# Substitutions in a nanobody against macrophage migration inhibitory factor

The target was macrophage migration inhibitory factor, a pro-inflammatory cytokine. The nanobody's modelled site lay mainly on two helices, where exposed leucines sat among charged side chains.

Target sequence: MPTFTVCTNVCRDSMPDTLLSDLTKLLAKATGKPAEYIAIHIMPDQMMSFGDSTDPCAVCSLSSIGKIGGPQNKSYSKLLCDYLTKQMNIPANRVYINFHDLNPANVGWNGSTFA

Starting nanobody: EVQLVESGGGVVQPGGSLRLSCAASGFTFDKYFMEWVRQAPGKGPEWVSSIDDDSDLKLYADSVKGRFTISRDNSKNTLYLQMNSLRPEDTALYYCARGFSFGDNSKYDPFQYSSQGTLVTVSS

The predicted pose of the binder on its target:
Amino acid sequence: MPTFTVCTNVCRDSMPDTLLSDLTKLLAKATGKPAEYIAIHIMPDQMMSFGDSTDPCAVCSLSSIGKIGGPQNKSYSKLLCDYLTKQMNIPANRVYINFHDLNPANVGWNGSTFA
Amino acid sequence: EVQLVESGGGVVQPGGSLRLSCAASGFTFDKYFMEWVRQAPGKGPEWVSSIDDDSDLKLYADSVKGRFTISRDNSKNTLYLQMNSLRPEDTALYYCARGFSFGDNSKYDPFQYSSQGTLVTVSS
């Protein structure tokens, strides 16, 4: 159940062909969750500003049942910001990642919850 | 102490190939991402490629994608960069660097590199 979203003003054509698989592999390793339960959602070409500038930026969220916490979140932030910089040319200081630790009862999947 | 020793650089004509090696010691090599970084004369460092701990994920800068291949042999604590179809703009000092580790929140600097490097010159 990890979900990762990226909302960015970077255009789709600037994104690597392997973007979705890269992020899935990174998050499976980082969270220890099976790849088949990881969902990635990328929203390119968005109207955005960061610090009153329209330079490249991203607003992201990582939601997971567990595996969210202070030390882990620092590692996720470093790993994901580095990826966004190297592969999409978004400076790390123009990226926010919101982390959400979800209760299994509050995640629906396959007609049920993970409770 | 962490030691990274690069080799395999040289002079080559455009369109040629070289294979760089990086011998690593002083740390648990198979727990870290490894990276190649290059620095052309008069320019700042440029990230080239990264490989995760078990070679499941390989990332490349757009300028080298399709021409360069990163690999590692964890039994020999060695990182490699196969460079094909070399161009004059690939001329640079190439370094390997220790990257991110999932089990160790030690510092990760995408521009960390050894003091030595190996020189690649591509000229006609």
């Amino acid at each position: 159940m990890p979900t990762f979203t990226v909302c960015t003003n970077v255009c789709r054509d600037s994104m690597p062909d392997t973007l979705l698989s890269d992020l899935t592999k990174l998050l499976a390793k980082a969270t220890g969750k099976p790849a088949e339960y990881i969902a990635i959602h990328i929203m390119p070409d968005q109207m955005m500003s960061f610090g009153d500038s329209t330079d490249p930026c991203a607003v992201c969220s990582l939601s997971s049942i567990g595996k969210i916490g202070g030390p882990q979140n620092k590692s996720y932030s470093k790993l994901l910001c580095d990826y966004l910089t190297k592969q999409m040319n978004i400076p790390a200081n123009r990226v926010y990642i919101n982390f959400h630790d979800l209760n299994p009862a509050n995640v629906g999947w396959n007609g049920s919850t993970f409770a | 102490e962490v030691q990274l020793v690069e080799s395999g650089g040289g002079v080559v004509q455009p369109g040629g190939s070289l294979r760089l090696s990086c011998a690593a010691s002083g740390f648990t090599f198979d727990k870290y991402f490894m990276e190649w970084v290059r620095q052309a004369p008069g320019k700042g460092p440029e990230w080239v490629s990264s490989i995760d701990d078990d070679s499941d994920l390989k990332l490349y800068a757009d300028s080298v994608k399709g021409r360069f291949t990163i690999s590692r042999d964890n039994s020999k604590n060695t990182l490699y960069l196969q460079m094909n179809s070399l161009r004059p703009e690939d001329t640079a000092l190439y370094y390997c660097a220790r990257g991110f580790s999932f089990g160790d929140n030690s510092k990760y600097d995408p521009f960390q590199y050894s003091s030595q490097g190996t020189l690649v010159t591509v000229s006609s």

Target Leu26 and Leu79 formed the site's hydrophobic centre, bordered by Lys25, Lys29, Lys78, Asp82 and Lys86. All structures and outcomes here were predicted by computation, and none was measured. Numbering is sequential along each chain and follows no antibody scheme. Each variant was built from and compared with the reference, the best design up to that point.

## 1. Asp52→Glu/Asp53→Gly

Both aspartates, in the nanobody's CDR2 loop, formed salt bridges with target Lys29. The variant was inferior by the score and could not be placed reliably. Lengthening one acid and removing the other may have spoiled their fit around the lysine.

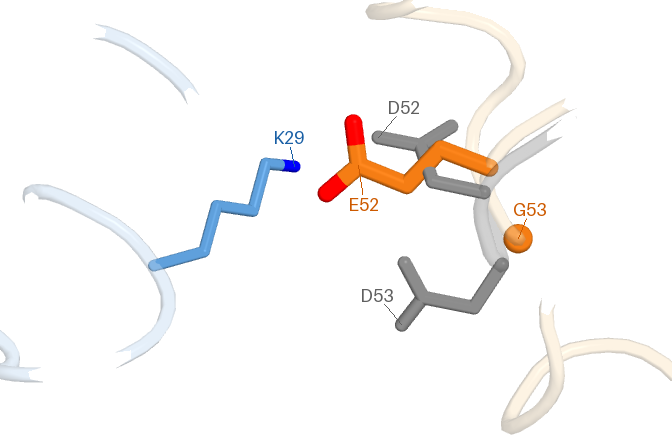
Asp52→Glu/Asp53→Gly beside target Lys29, with old side chains gray, new ones orange and the target blue. Here and below, any dashes link polar atoms that lie close in one sampled model; a bond that most other predictions lack is treated as absent in the text.

## 2. Phe100→Tyr/Phe102→Tyr/Pro110→Asp

In CDR3, Phe100 lay against target Ser75 and Leu79, Phe102 covered Lys29, Ala30 and Leu79, and Pro110 had no stable contact. This combination proved superior and became the reference. Tyr100 hydrogen-bonded to target Ser75 and reached Lys78, Tyr102 exchanged Leu79 for Leu26, and Asp110 stayed off the interface. The tyrosines plausibly helped, although no substitution was isolated here.

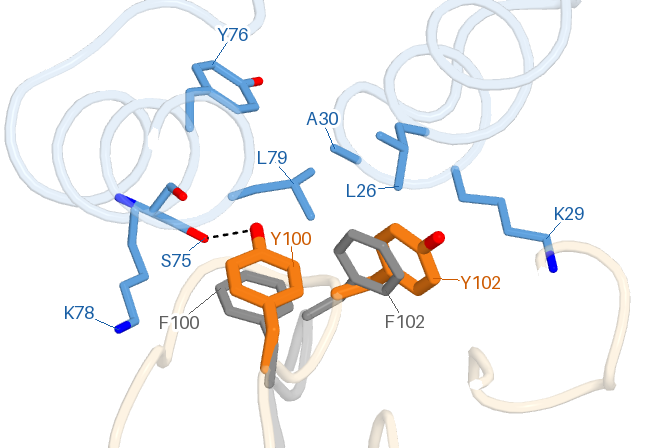
Phe100→Tyr/Phe102→Tyr among target Leu26, Lys29, Ala30, Ser75, Lys78 and Leu79.

## 3. Asp54→Lys/Ser106→Arg

Asp54 also paired with target Lys29, while Ser106 had no lasting partner. The score put this variant below the reference. Lys54 only grazed Lys29, and Arg106 made a backbone hydrogen bond to target Lys78. That bond probably could not repay the loss of a salt bridge.

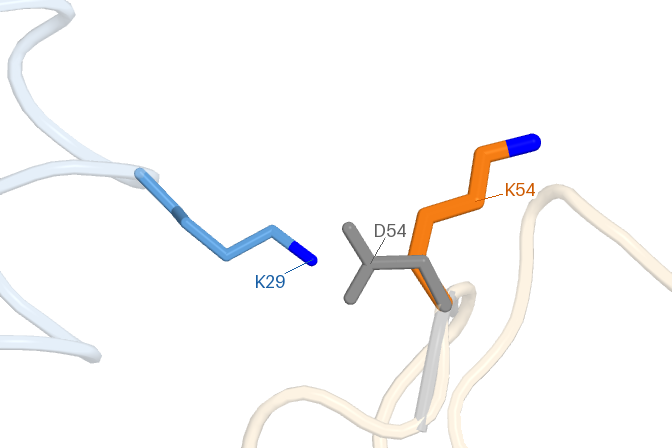
Asp54→Lys next to target Lys29.

## 4. Asp52→Ile/Asp56→Tyr/Leu57→Tyr

Asp52 and Asp56 formed salt bridges with target Lys29, Asp56 also made a backbone hydrogen bond to Lys25, and Leu57 rested on Asp22 and Leu26. The result was far inferior, with no dependable pose. Losing two acids while adding two bulky rings was probably more than CDR2 could accommodate.

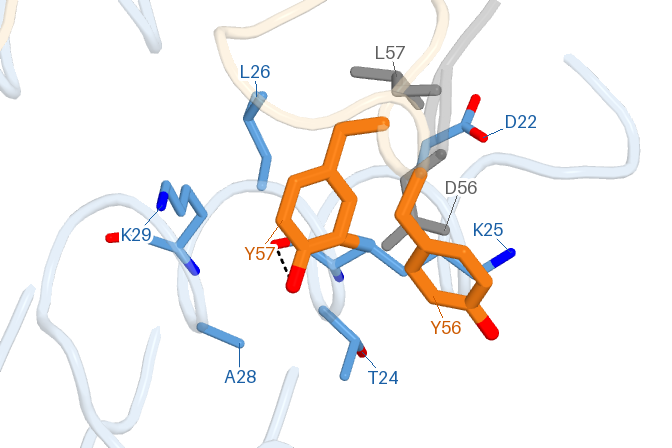
Asp56→Tyr/Leu57→Tyr near target Asp22, Lys25, Leu26 and Lys29.

## 5. Gly103→Asn

Gly103 in CDR3 only brushed target Ser75. The variant scored about level with the reference, which was kept. Asn103 found no steady partner, while nanobody Asn105 settled against Ser75, suggesting a minor local adjustment.

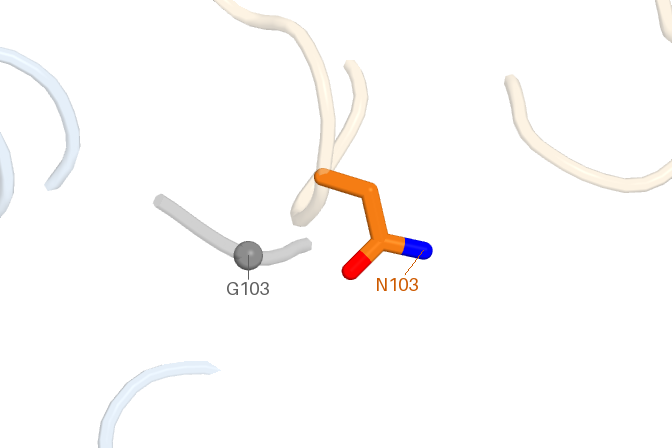
Gly103→Asn, with no target residue near enough to draw.

## 6. Tyr102→Arg/Asp104→Tyr

Tyr102 covered target Leu26, Lys29 and Ala30, whereas Asp104 made no consistent contact. By the score, this pair was inferior. The pose shifted: Arg102 disengaged, Tyr104 took over target Lys29, Ala30 and Leu79, and nanobody Tyr100 traded its hydrogen bonding with Ser75 for Asp82. A ring further along the loop apparently made an imperfect replacement.

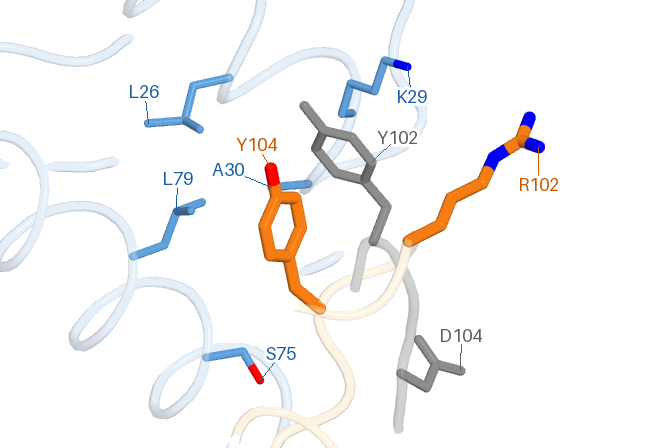
Tyr102→Arg/Asp104→Tyr near target Leu26, Lys29, Ala30, Ser75 and Leu79, with the old binder superposed on the new pose.

## 7. Tyr100→Ile/Gln112→Tyr

Tyr100 hydrogen-bonded to target Ser75 and leaned on Lys78 and Leu79, while Gln112 had no stable contact. The variant was superior by the score, and both substitutions were carried forward. Ile100 met target Leu79 and Asp82, nanobody Leu57 reached Lys25, and Tyr112 remained unengaged. Hydrogen bonds to target Ser75, Lys25 and Gln87 disappeared, so the contacts do not readily explain the gain. An aliphatic side chain may simply have fitted better.

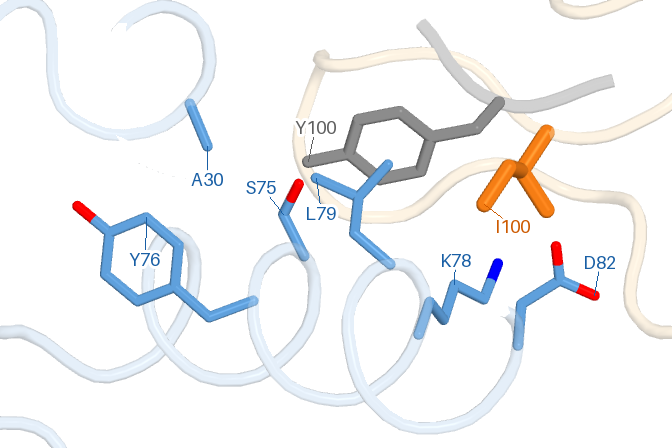
Tyr100→Ile against target Ser75, Lys78, Leu79 and Asp82.

## 8. Ile100→Leu

Ile100 sat against target Leu79 and Asp82. Its isomer was superior, giving a new reference. Leu100 kept both contacts and added target Lys78, and nanobody Asp56 regained its backbone hydrogen bond to Lys25. Branching further from the backbone probably let the side chain lie more snugly on the helix.

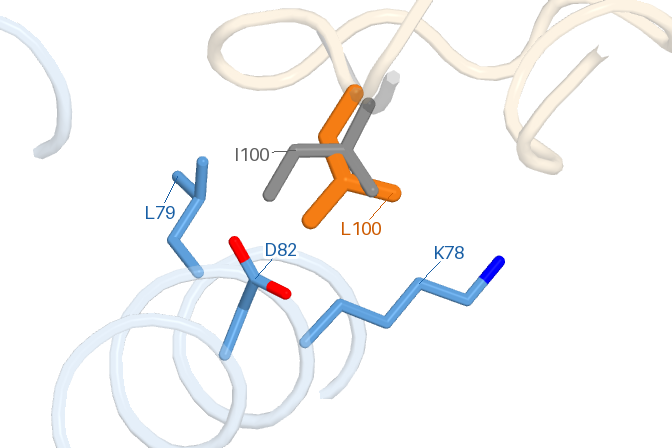
Ile100→Leu with target Lys78, Leu79 and Asp82.

## 9. Glu35→Tyr

Glu35, just past the CDR1 loop, formed a salt bridge with target Lys86 but lay near the like-charged Asp82. Tyrosine here was markedly inferior. It hydrogen-bonded to Asp82 and rested on Lys86, so the salt bridge seems to have been worth more than relief from repulsion, though the ring's bulk may also have mattered.

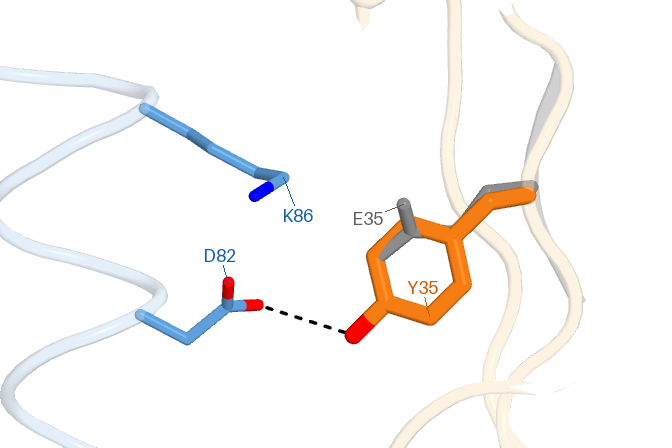
Glu35→Tyr beside target Asp82 and Lys86.

## 10. Asp56→Trp/Tyr102→Asp/Gly103→His

Asp56 and Gly103 made backbone hydrogen bonds to target Lys25 and Ser75 respectively, and Tyr102 spanned Leu26, Lys29, Ala30 and Leu79. The variant fell far below the reference. Trp56 lay along target Lys25, Ala28 and Lys29, but Asp102 retained only Lys29 and His103 lost contact. Uncovering the central leucines was a likely cost.

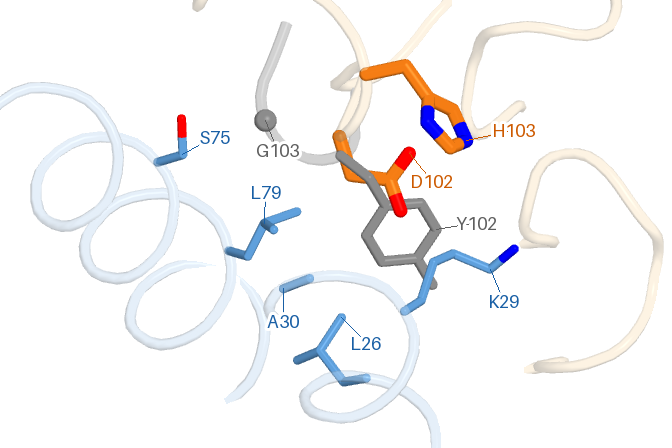
Tyr102→Asp/Gly103→His near target Leu26, Lys29, Ala30, Ser75 and Leu79.

## 11. Phe33→Trp/Gly103→Glu/Asp109→Asn

Phe33 in CDR1 touched target Leu79, Gly103 had its backbone bond to Ser75, and Asp109 formed a salt bridge with Lys78. The score was essentially unchanged, and the reference stayed. Trp33 skimmed Leu79, Glu103 had no steady partner, and Asn109 made a backbone hydrogen bond to Lys78. The original contacts may have contributed little, or the effects may have cancelled.

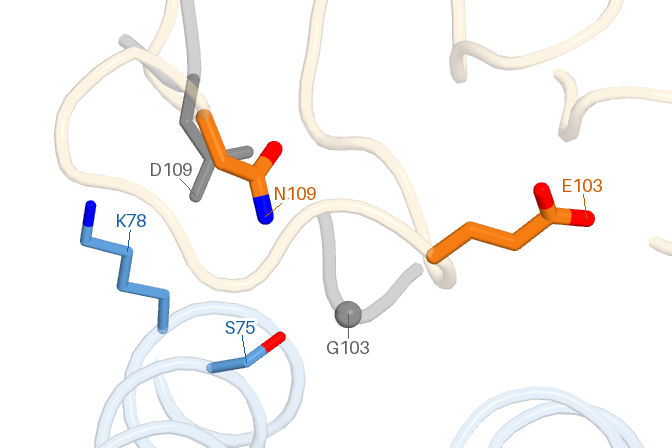
Gly103→Glu/Asp109→Asn with target Ser75 and Lys78.

## 12. Leu100→Tyr/Tyr102→Phe/Asn105→Pro

Leu100 lay on target Lys78, Leu79 and Asp82, Tyr102 bridged both helices, and Asn105 just reached Pro71. This set was far inferior by the score. Tyr100 contacted target Ser75 and Leu79, Phe102 kept only Lys29, and Pro105 met Pro71 and Gln72. Contacts at the edge apparently could not offset poorer packing at the centre.

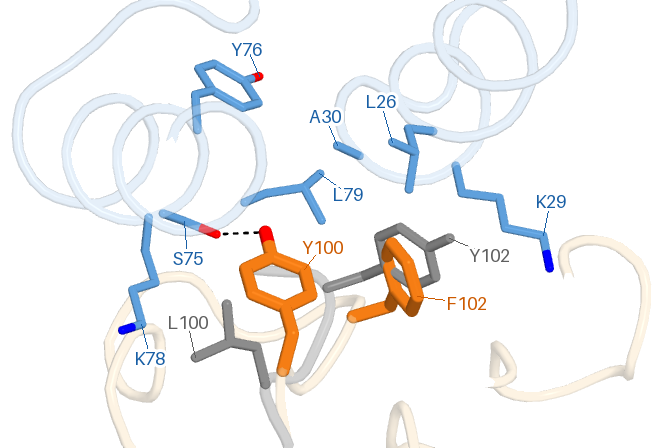
Leu100→Tyr/Tyr102→Phe among target Leu26, Lys29, Ser75, Lys78 and Leu79.

## 13. Glu35→Val/Asp53→Phe

Glu35 paired with target Lys86, and Asp53 with target Lys29. Replacing both gave a greatly inferior variant with no reliable placement. The likeliest cause was the removal of charge pairing on both helices at once.

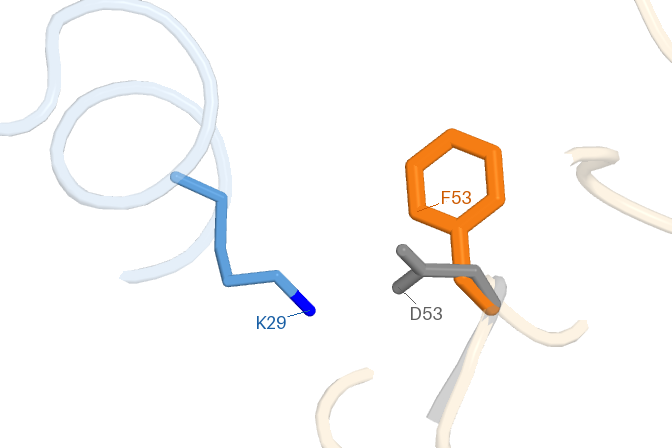
Asp53→Phe near target Lys29, with the variant superposed on the earlier design's pose.

## 14. Leu57→Ile/Ser101→Phe

Leu57 contacted target Asp22, Lys25 and Leu26, while Ser101 lightly touched Ser75 and Leu79. The variant was inferior by a wide margin. Ile57 lost Asp22 and Phe101 made no stable contact, although nanobody Tyr102 gained a hydrogen bond to the backbone of target Leu26. These modest changes do not account for so large a drop.

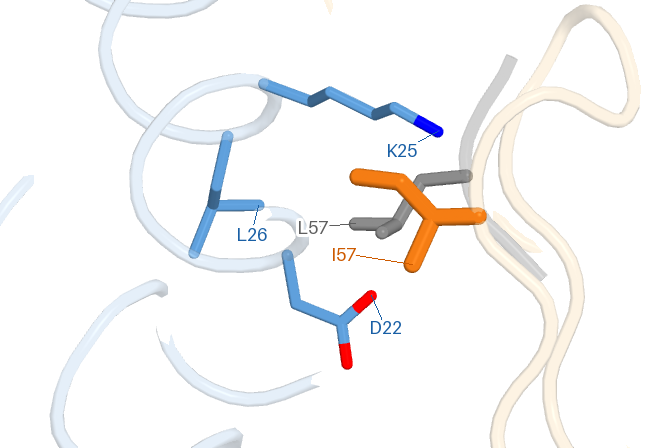
Leu57→Ile against target Asp22, Lys25 and Leu26.

## 15. Leu100→Phe/Tyr102→Phe/Ser106→Asp

Leu100 and Tyr102 together covered the target's central leucines, and Ser106 was unengaged. The score rated this combination far inferior. Phe100 touched target Ser75 and Leu79 but gave up Lys78 and Asp82, Phe102 lost both leucines, and Asp106 found no partner. The paired phenylalanines probably fitted the centre less well.

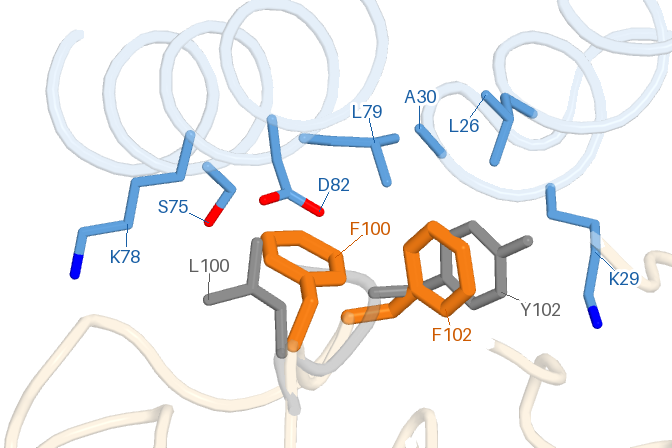
Leu100→Phe/Tyr102→Phe among target Leu26, Lys29, Ser75, Lys78, Leu79 and Asp82.

## 16. Tyr102→Phe

Tyr102 rested on target Leu26, Lys29, Ala30 and Leu79. Removing just its hydroxyl gave an inferior variant. Phe102 touched the same residues, so the contacts leave the preference unexplained. The steeper falls in variants 12 and 15 suggest that their other substitutions added to the cost.

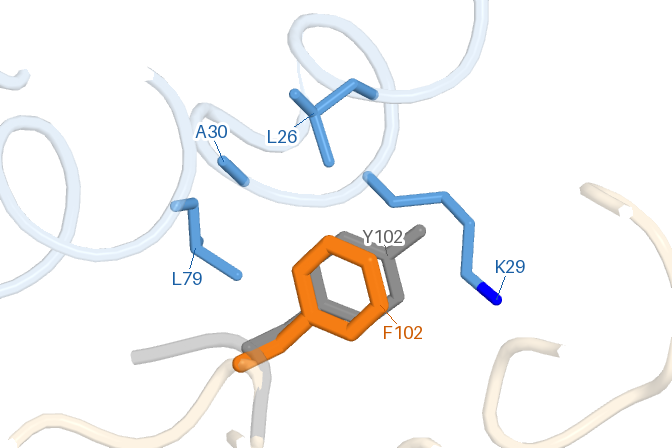
Tyr102→Phe with target Leu26, Lys29, Ala30 and Leu79.

## 17. Leu59→Arg/Phe111→Arg

Leu59, on the strand following the CDR2 loop, lay against target Asp22 and Tyr83, while Phe111 grazed Asp82 and Lys86. The double substitution was far inferior and yielded no trustworthy pose. Despite the nearby target acids, long cationic side chains may have been hard to bury here.

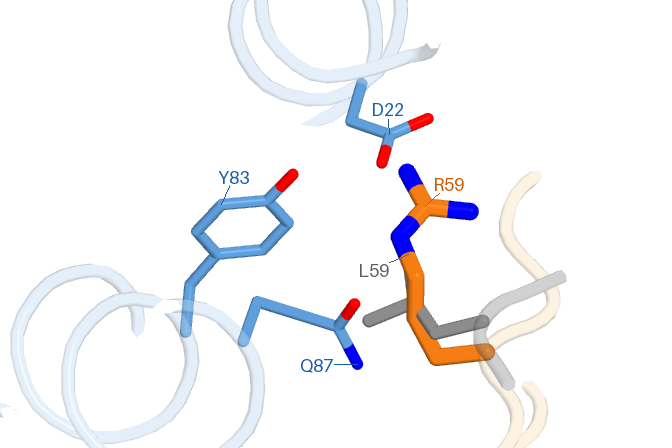
Leu59→Arg near target Asp22, Tyr83 and Gln87.

## 18. Leu59→Asp

Leu59 offered a nonpolar surface to target Asp22 and Tyr83. Aspartate was far inferior by the score. It lost that packing and set a negative charge close to Asp22, and both effects probably contributed.

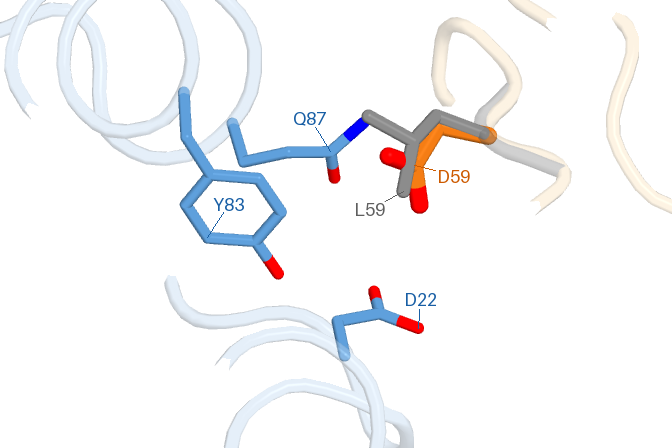
Leu59→Asp near target Asp22, Tyr83 and Gln87.

## What this target wants from a binder

The best design was variant 8, far superior to the start by the score and with a confidently predicted interface. It carried Phe100→Leu/Phe102→Tyr/Pro110→Asp/Gln112→Tyr.

Final nanobody: EVQLVESGGGVVQPGGSLRLSCAASGFTFDKYFMEWVRQAPGKGPEWVSSIDDDSDLKLYADSVKGRFTISRDNSKNTLYLQMNSLRPEDTALYYCARGLSYGDNSKYDDFYYSSQGTLVTVSS

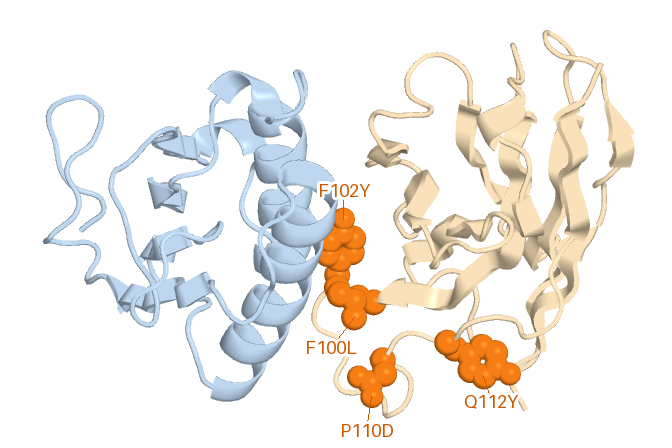
The final complex, with the target pale blue, the nanobody pale orange and side chains that differ from the start as orange spheres.

The predictions favor a binder that covers target Leu26 and Leu79 closely. At nanobody position 100 they prefer leucine to isoleucine and, judging from combined substitutions, to aromatic rings. At 102 they prefer tyrosine, even over phenylalanine. Nanobody Leu59 against target Tyr83 extends the nonpolar surface, and Leu57 probably does too. Asp110 and Tyr112 in the binder made no steady contact and were never tested alone, so their value is unknown.

Around that centre, the predictions favor acids facing the target's lysines: nanobody Asp52, Asp53 and Asp54 around Lys29, and Glu35 opposite Lys86. Binder position 103 appears tolerant. The changes to avoid, for predicted binding, are stripping away those acids, placing a charge at binder position 59 or 102, and giving up central packing for extra contacts at the rim.